An arginine sits in a loop of the ribonuclease P protein component from Stomatobaculum, beside a patch of strands and helices. That patch is the target of a 64-residue minibinder, which pairs one of its strands with a target strand and lays a helix alongside. All structures and binding outcomes here are computed, not measured.

Target sequence: MRRFPSIKDNCEFRQIYESGGTRADRNLVLYLCFRPAGDSRIGISASKKIGNSVVRHRVTRVLREIFRLHRHAFTSPCDLIFVVRKDGAKQDYRTLEASFLKLCRAQGILEEARC

Starting binder: HSKLLKVTAKGFIFYIRVEGDMFIIVRAIKLKGSHKEQFEVLFEAIDILFGKEEDPDYKVEVLQ

Predicted complex (target, then binder):
């Protein structure tokens, strides 16, 4: 499943809102829910308050590409919902990747980097 | 160093651990309102904790 609804518009994300599977830094908020089986999925919420449609589409594209490149390192199937904060919308690829990885590692869902 | 915060607002309570520049939402309690509202309130709480907004309806207590 590659289609991800907005976190604010989908009831299926309710259980994620209630869990302790949430981490945030200045760029992103990560909500996480473990799945019983299947592929991990990414949802990205970029409200109008973080920027215009060009800004929102760009950051969404960047985060999806980061997910695609790192999905093989996920240790458990999970649904990841990233909410883009205003500061995050302006960050370059490397900065967003660092936030993405930091938040995912804080949840314990990524393999350790190669020795 | 790690701090535990209790944020109370708009019928919700969040227990948030602060580790450097990262916030870990340890527990969320919904006293009233919807799950969608819980997300909105949490989002604003995080902005307040980063010093980006102020809202007198948000009470922040340092527990540890």
């Amino acid at each position: 499943m590659r289609r991800f609804p907005s976190i604010k518009d989908n009831c299926e994300f309710r259980q994620i809102y209630e869990s302790g599977g949430t981490r945030a830094d200045r760029n992103l908020v990560l909500y996480l829910c473990f799945r019983p089986a299947g592929d991990s999925r990414i949802g990205i919420s970029a409200s109008k308050k973080i920027g215009n449609s060009v800004v929102r589409h760009r950051v969404t594209r960047v985060l999806r590409e980061i997910f695609r490149l790192h999905r093989h390192a996920f240790t458990s199937p999970c649904d990841l919902i990233f909410v883009v904060r205003k500061d995050g919308a302006k960050q370059d690829y490397r900065t967003l990747e660092a936030s993405f990885l930091k938040l995912c590692r804080a949840q314990g869902i990524l393999e350790e980097a190669r020795c | 160093h790690s701090k535990l915060l209790k944020v109370t607002a708009k019928g919700f309570i969040f227990y948030i651990r602060v580790e450097g520049d990262m916030f870990i939402i340890v527990r969320a309690i919904k006293l009233k309102g919807s799950h969608k509202e819980q997300f909105e309130v949490l989002f604003e709480a995080i902005d307040i904790l980063f010093g980006k907004e102020e809202d007198p309806d948000y009470k922040v207590e340092v527990l540890q």

Each candidate is made from, and compared with, the best design so far, called the parent.

## Phenylalanine 23 to arginine

Q: Binder Phe23 makes a backbone hydrogen bond with target Ala24. Is an arginine variant worse at binding than the parent?

A: No, they are predicted to be comparable, and the parent stays. The bond survives, plausibly because it needs no particular side chain.

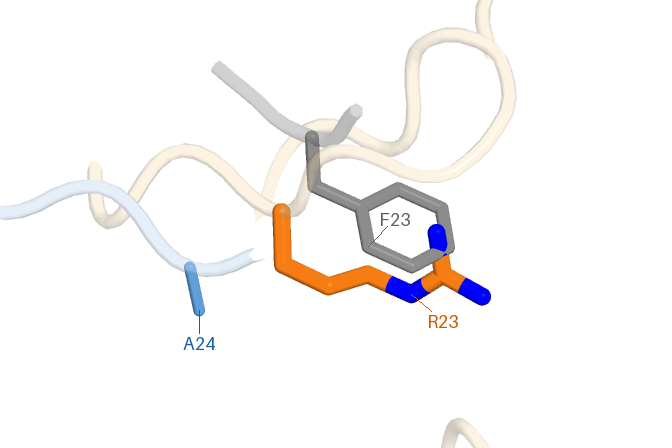
Phenylalanine 23 to arginine beside target Ala24, with the old side chain gray, the new one orange and the target blue. Dashes in these pictures mark polar contacts in a single prediction; the discussion ignores those that don't recur across predictions.

## Phenylalanine 23 to methionine

Q: How does changing the same Phe23, opposite target Ala24, to methionine alter the interaction?

A: The predicted interaction is enhanced, and this candidate becomes the parent. The backbone bond is unchanged, so the contacts don't explain the gain.

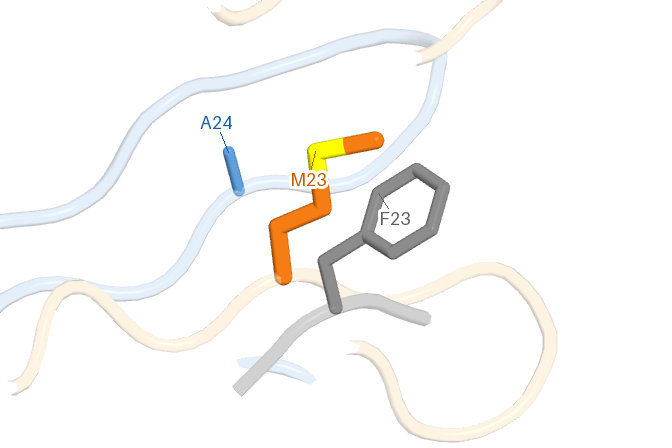
Phenylalanine 23 to methionine, beside target Ala24.

## Methionine 22 to tryptophan, valine 26 to alanine

Q: On the binder's strand, Met22 rests against target Leu103 and Ala106, while binder Val26 has no lasting target contact. What do tryptophan at 22 and alanine at 26 mean for complex formation?

A: It is predicted to be strongly disfavoured, with no reliable placement of the binder. Tryptophan may crowd the site, or alanine may weaken the fold; their effects can't be separated.

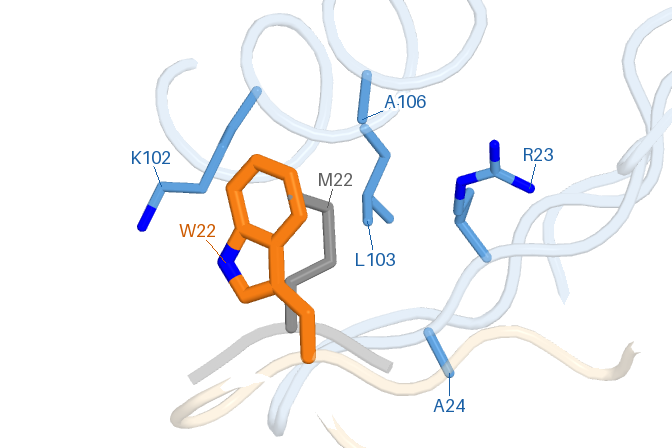
Methionine 22 to tryptophan, with target Arg23, Ala24, Lys102, Leu103 and Ala106.

## Isoleucine 25 to glutamine

Q: Binder Ile25 lies against target Thr22 and hydrogen-bonds to its backbone. Could glutamine here cost some grip?

A: Yes, the predicted grip loosens, and the binding geometry becomes uncertain. Isoleucine's branched, nonpolar side chain favours strands and may steady the pairing better.

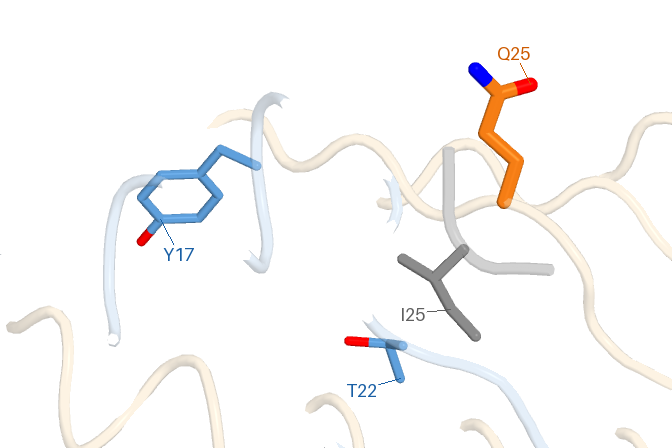
Isoleucine 25 to glutamine, with target Tyr17 and Thr22.

## Glycine 51 to aspartate

Q: Gly51, at the end of the binder's helix, makes no consistent target contact. Mutating it to aspartate would impair recognition. True?

A: Not true; predicted recognition improves, and the mutation is kept. Asp51 forms a salt bridge with target Arg85, the loop arginine. That attraction probably helps, although binder Lys52 loses its bridge to target Asp87.

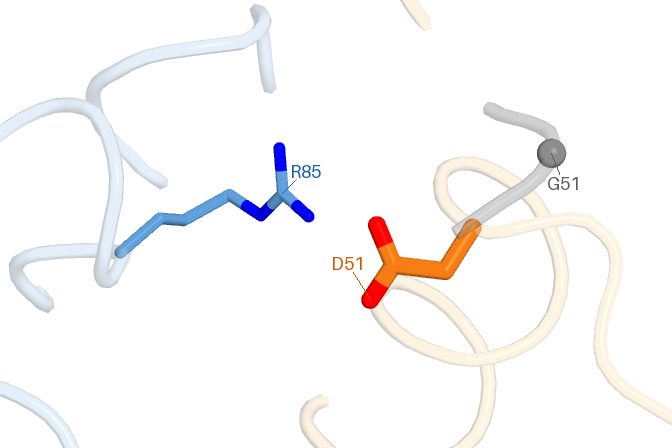
Glycine 51 to aspartate, beside target Arg85.

## Aspartate 47 to tyrosine

Q: Asp47, on the binder's helix, forms salt bridges with target Lys49 and Arg85. Is a tyrosine variant worse at binding?

A: Yes, it is predicted to be far worse. Tyrosine only grazes Arg85, and binder Glu44 also loses its bridge to Lys49. A neutral ring seems a poor substitute for an acid between positive charges.

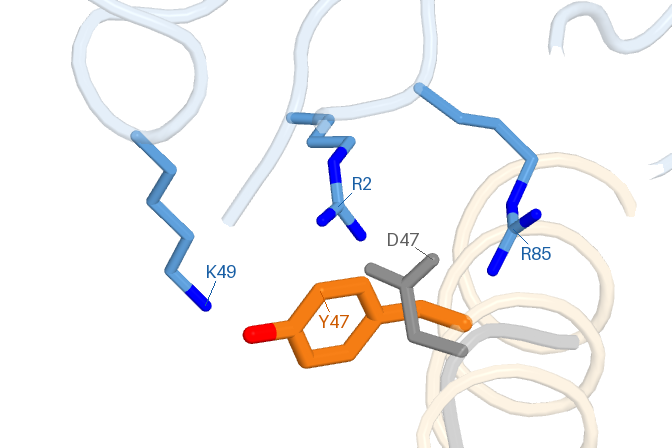
Aspartate 47 to tyrosine, with target Arg2, Lys49 and Arg85.

## Methionine 23 to glutamate

Q: Binder Met23 pairs through its backbone with target Ala24. How does glutamate here alter the interaction?

A: The predicted interaction is greatly diminished, and no dependable arrangement emerges. Since arginine is tolerated, the trouble may be negative charge in particular.

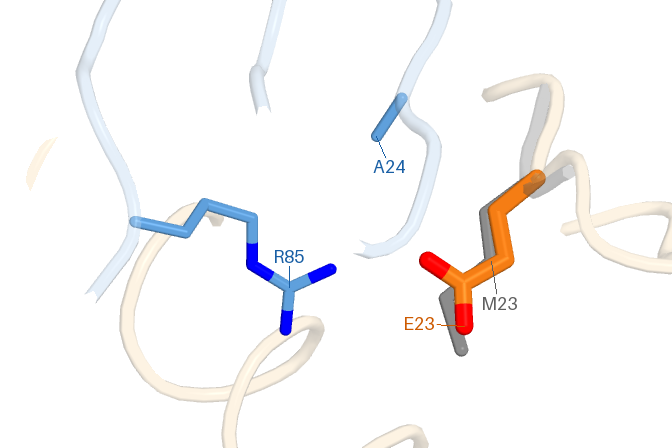
Methionine 23 to glutamate, with target Ala24 and Arg85.

## Methionine 23 to isoleucine

Q: What happens to complex formation if Met23, the partner of target Ala24, becomes isoleucine instead?

A: It is predicted to be about the same, so methionine stays. The backbone bond holds, and binder Phe39 and Leu42 reach target Tyr17 without evident benefit. Either nonpolar side chain appears to serve.

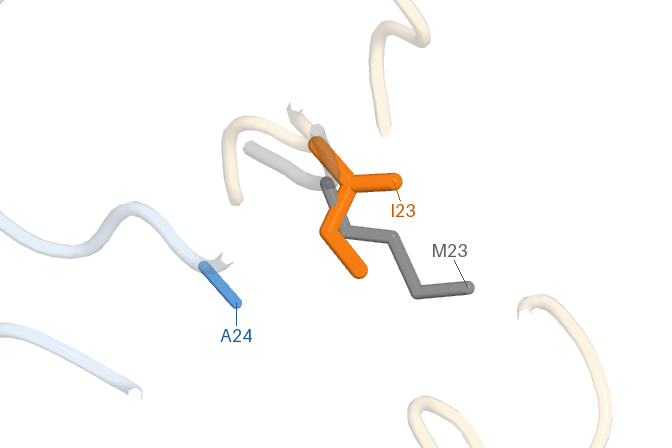
Methionine 23 to isoleucine, beside target Ala24.

## Leucine 42 to tryptophan

Q: Leu42, on the binder's helix, leans on target Tyr31. Could tryptophan here cost some grip?

A: Yes, the modelled grip loosens. Tryptophan touches target Ile16, Tyr17 and Tyr31, but the binder shifts, parting its Phe39 from target Tyr31, its Glu44 from Lys49 and its Ile46 from Ala24. The large ring probably disrupts more than it adds.

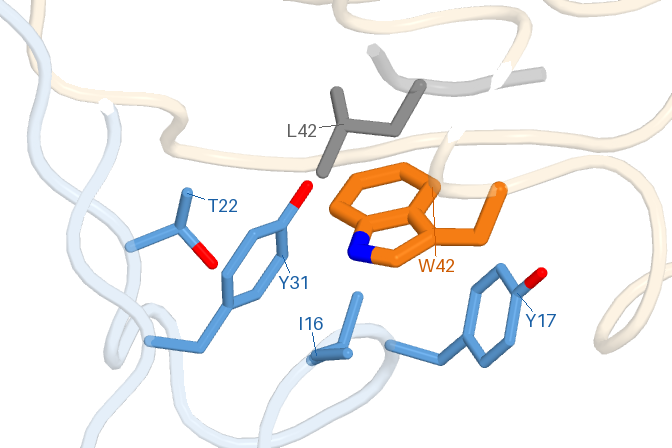
Leucine 42 to tryptophan, with target Ile16, Tyr17, Thr22 and Tyr31.

## Methionine 22 to aspartate

Q: Binder Met22 covers target Leu103 and Ala106. Mutating it to aspartate would impair recognition. True?

A: True, predicted recognition is impaired. Asp22 takes over a salt bridge to target Lys102 from binder Asp21. It also gives up the nonpolar contacts and sits near the like charge of target Asp25, both likely costs.

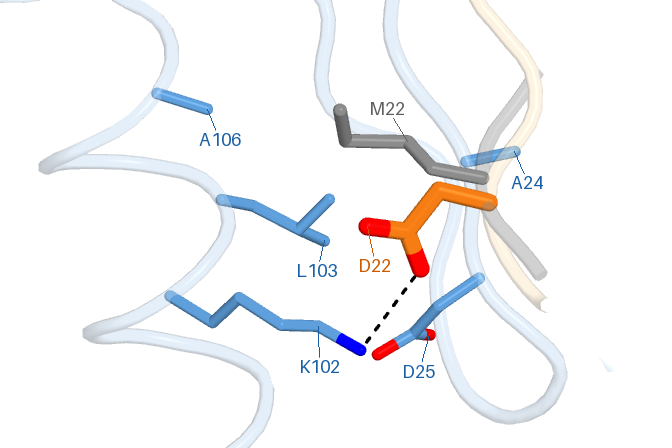
Methionine 22 to aspartate, with target Ala24, Asp25, Lys102, Leu103 and Ala106.

## Isoleucine 29 to valine, phenylalanine 50 to serine

Q: Binder strand residue Ile29 has no regular target contact, while Phe50 on the helix spans target Ala24, Asp25, Arg26 and Arg85. How does complex formation fare with valine at 29 and serine at 50?

A: It is predicted to be disfavoured. Val29 stays off the interface, and Ser50 offers only a hydrogen bond to Arg85. Losing the ring is a plausible cause, but neither mutation is tested alone.

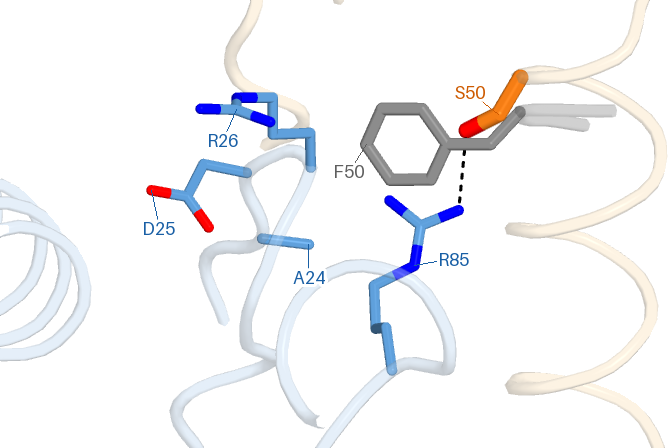
Phenylalanine 50 to serine, with target Ala24, Asp25, Arg26 and Arg85.

## Glutamine 38 to histidine

Q: Gln38, at the start of the binder's helix, has no stable target partner. Is a histidine variant worse at binding?

A: No, it is predicted to be better, and becomes the parent. His38 nestles against target Phe13 and Tyr17, hydrogen-bonding to the latter. Binder Phe12 and Ile25 join this aromatic patch, and Leu42 trades target Tyr31 for Tyr17. A polar ring seems to suit these neighbours.

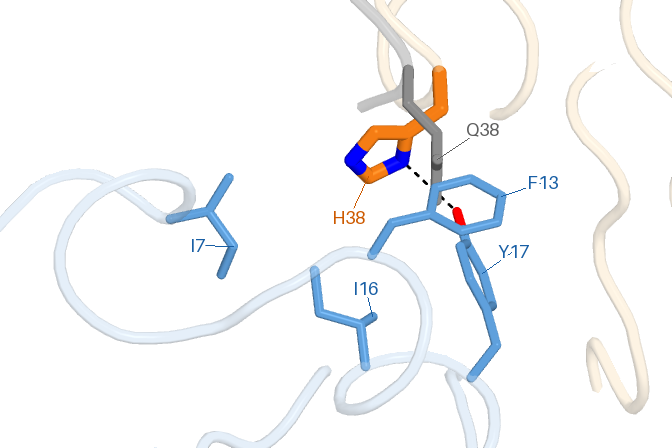
Glutamine 38 to histidine, with target Ile7, Phe13, Ile16 and Tyr17.

## Phenylalanine 43 to isoleucine

Q: Phe43, on the binder's helix, sits on target Val29 and Val83. How does isoleucine here alter the interaction?

A: The predicted interaction is essentially unaltered, and the parent stays. Isoleucine reaches the same valines, suggesting the ring is dispensable.

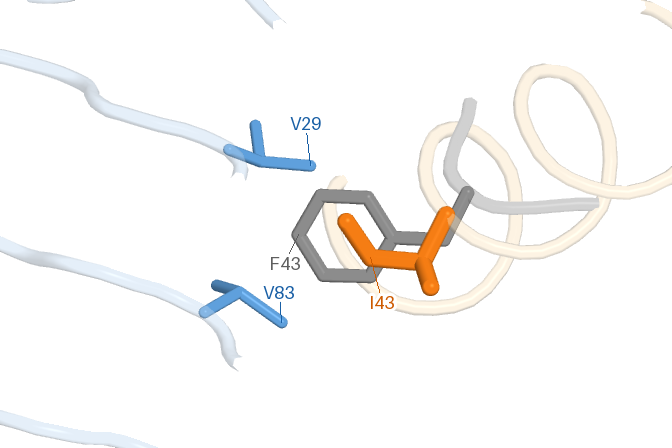
Phenylalanine 43 to isoleucine, with target Val29 and Val83.

## Glutamate 37 to glycine

Q: Glu37, in a binder loop, makes no persistent target contact. What does glycine here do to complex formation?

A: It is predicted to have little effect, and is not kept. Glycine doesn't engage the target either, which probably explains the tie.

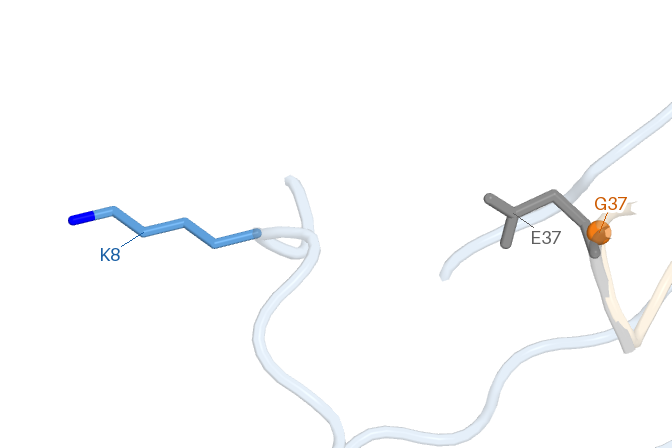
Glutamate 37 to glycine, with target Lys8.

## Glutamate 37 to lysine, phenylalanine 43 to asparagine

Q: Binder Glu37 is off the interface, and Phe43 meets target Val29 and Val83. Could lysine at 37 with asparagine at 43 cost some grip?

A: No, the predicted grip tightens, and both mutations carry forward. Asn43 touches target Val83 and Tyr31 and hydrogen-bonds to the tyrosine, which binder Leu42 also regains. Lys37 finds no steady partner. The new bond may help, but so may the change in charge, and neither mutation is isolated.

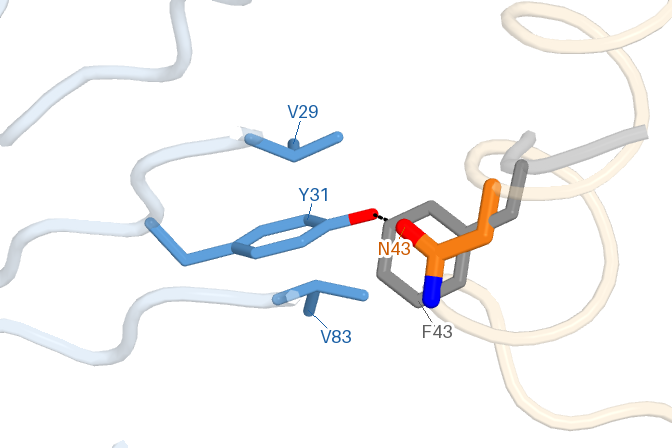
Phenylalanine 43 to asparagine, with target Val29, Tyr31 and Val83.

## Phenylalanine 50 to glutamine

Q: Binder Phe50 lies across target Ala24, Asp25, Arg26 and Arg85. Mutating it to glutamine would impair recognition. True?

A: True, predicted recognition falls sharply. Glutamine touches and hydrogen-bonds to Arg85 but abandons the rest, and binder Asp47 loses its bridge to target Lys49. A hydrogen bond apparently cannot replace the ring's broad surface.

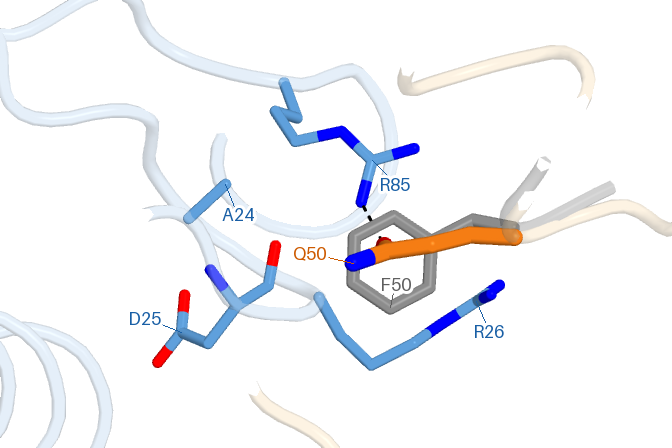
Phenylalanine 50 to glutamine, with target Ala24, Asp25, Arg26 and Arg85.

## Leucine 42 to tyrosine

Q: Binder Leu42 now touches target Tyr17 and Tyr31. Is a tyrosine variant worse at binding?

A: Yes, it is predicted to be much worse. Tyr42 meets target Thr22 instead. Despite some new contacts elsewhere, binder Phe12, Met22 and Ile25 lose target Phe13, Lys102 and Tyr17, respectively. As with tryptophan, the ring seems too bulky.

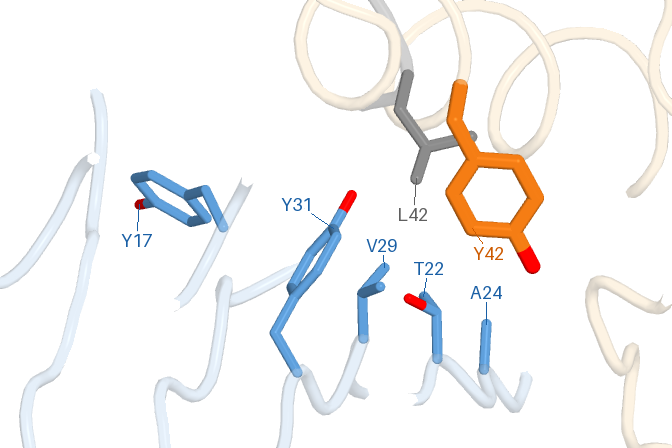
Leucine 42 to tyrosine, with target Tyr17, Thr22, Ala24, Val29 and Tyr31.

## Aspartate 47 to glutamine

Q: Binder Asp47 bridges target Lys49 and Arg85. How does glutamine here alter the interaction?

A: The predicted interaction is greatly diminished. Only a hydrogen bond to Arg85 replaces the salt bridges, and binder Asn43 no longer fits closely against target Tyr31 and Val83. Together with the tyrosine variant at 47, this suggests that the charge matters.

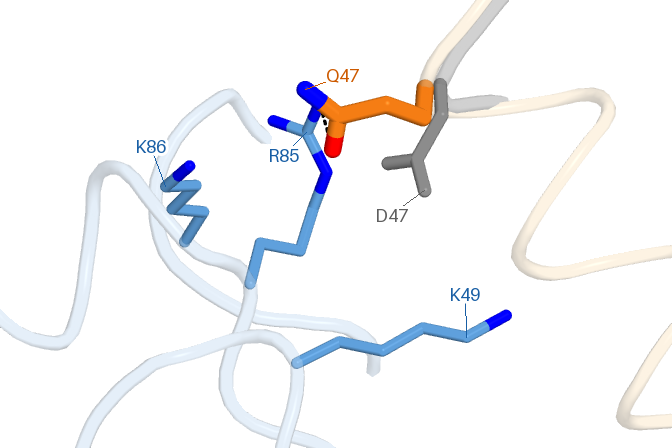
Aspartate 47 to glutamine, with target Lys49, Arg85 and Lys86.

## What this target wants

The best design combines phenylalanine 23 to methionine, glutamate 37 to lysine, glutamine 38 to histidine, phenylalanine 43 to asparagine and glycine 51 to aspartate. It is predicted to bind far better than the start, with a confidently modelled interface.

Final binder: HSKLLKVTAKGFIFYIRVEGDMMIIVRAIKLKGSHKKHFEVLNEAIDILFDKEEDPDYKVEVLQ

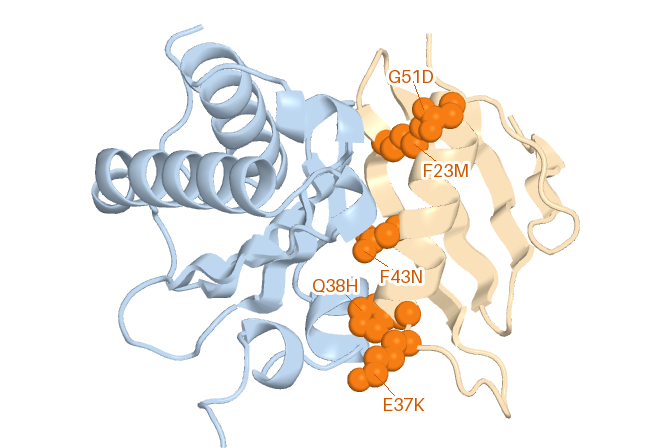
The final complex, with the target pale blue, the binder pale orange and side chains that differ from the start as orange spheres.

Around target Arg85, the predictions favour negative charge and a broad ring: binder Asp47, which also reaches target Lys49, and binder Phe50. Aspartate at 51 helps too, although its salt bridge is not among the final contacts.

At target Phe13, Tyr17 and Tyr31, they favour histidine at binder position 38 and a compact leucine at 42. Position 43 accepts phenylalanine or isoleucine, and asparagine does well there in combination with lysine at 37.

Along the binder's strand, they favour backbone pairing with target Thr22 and Ala24, supported by nonpolar side chains: methionine at 22, methionine or isoleucine at 23, and isoleucine at 25.

The predictions argue against acids at binder positions 22 and 23, glutamine at 25, large rings at 42, neutral replacements at 47 and polar substitutes for the ring at 50. Several of these make new contacts and still fare worse, so weigh each gain against what it displaces.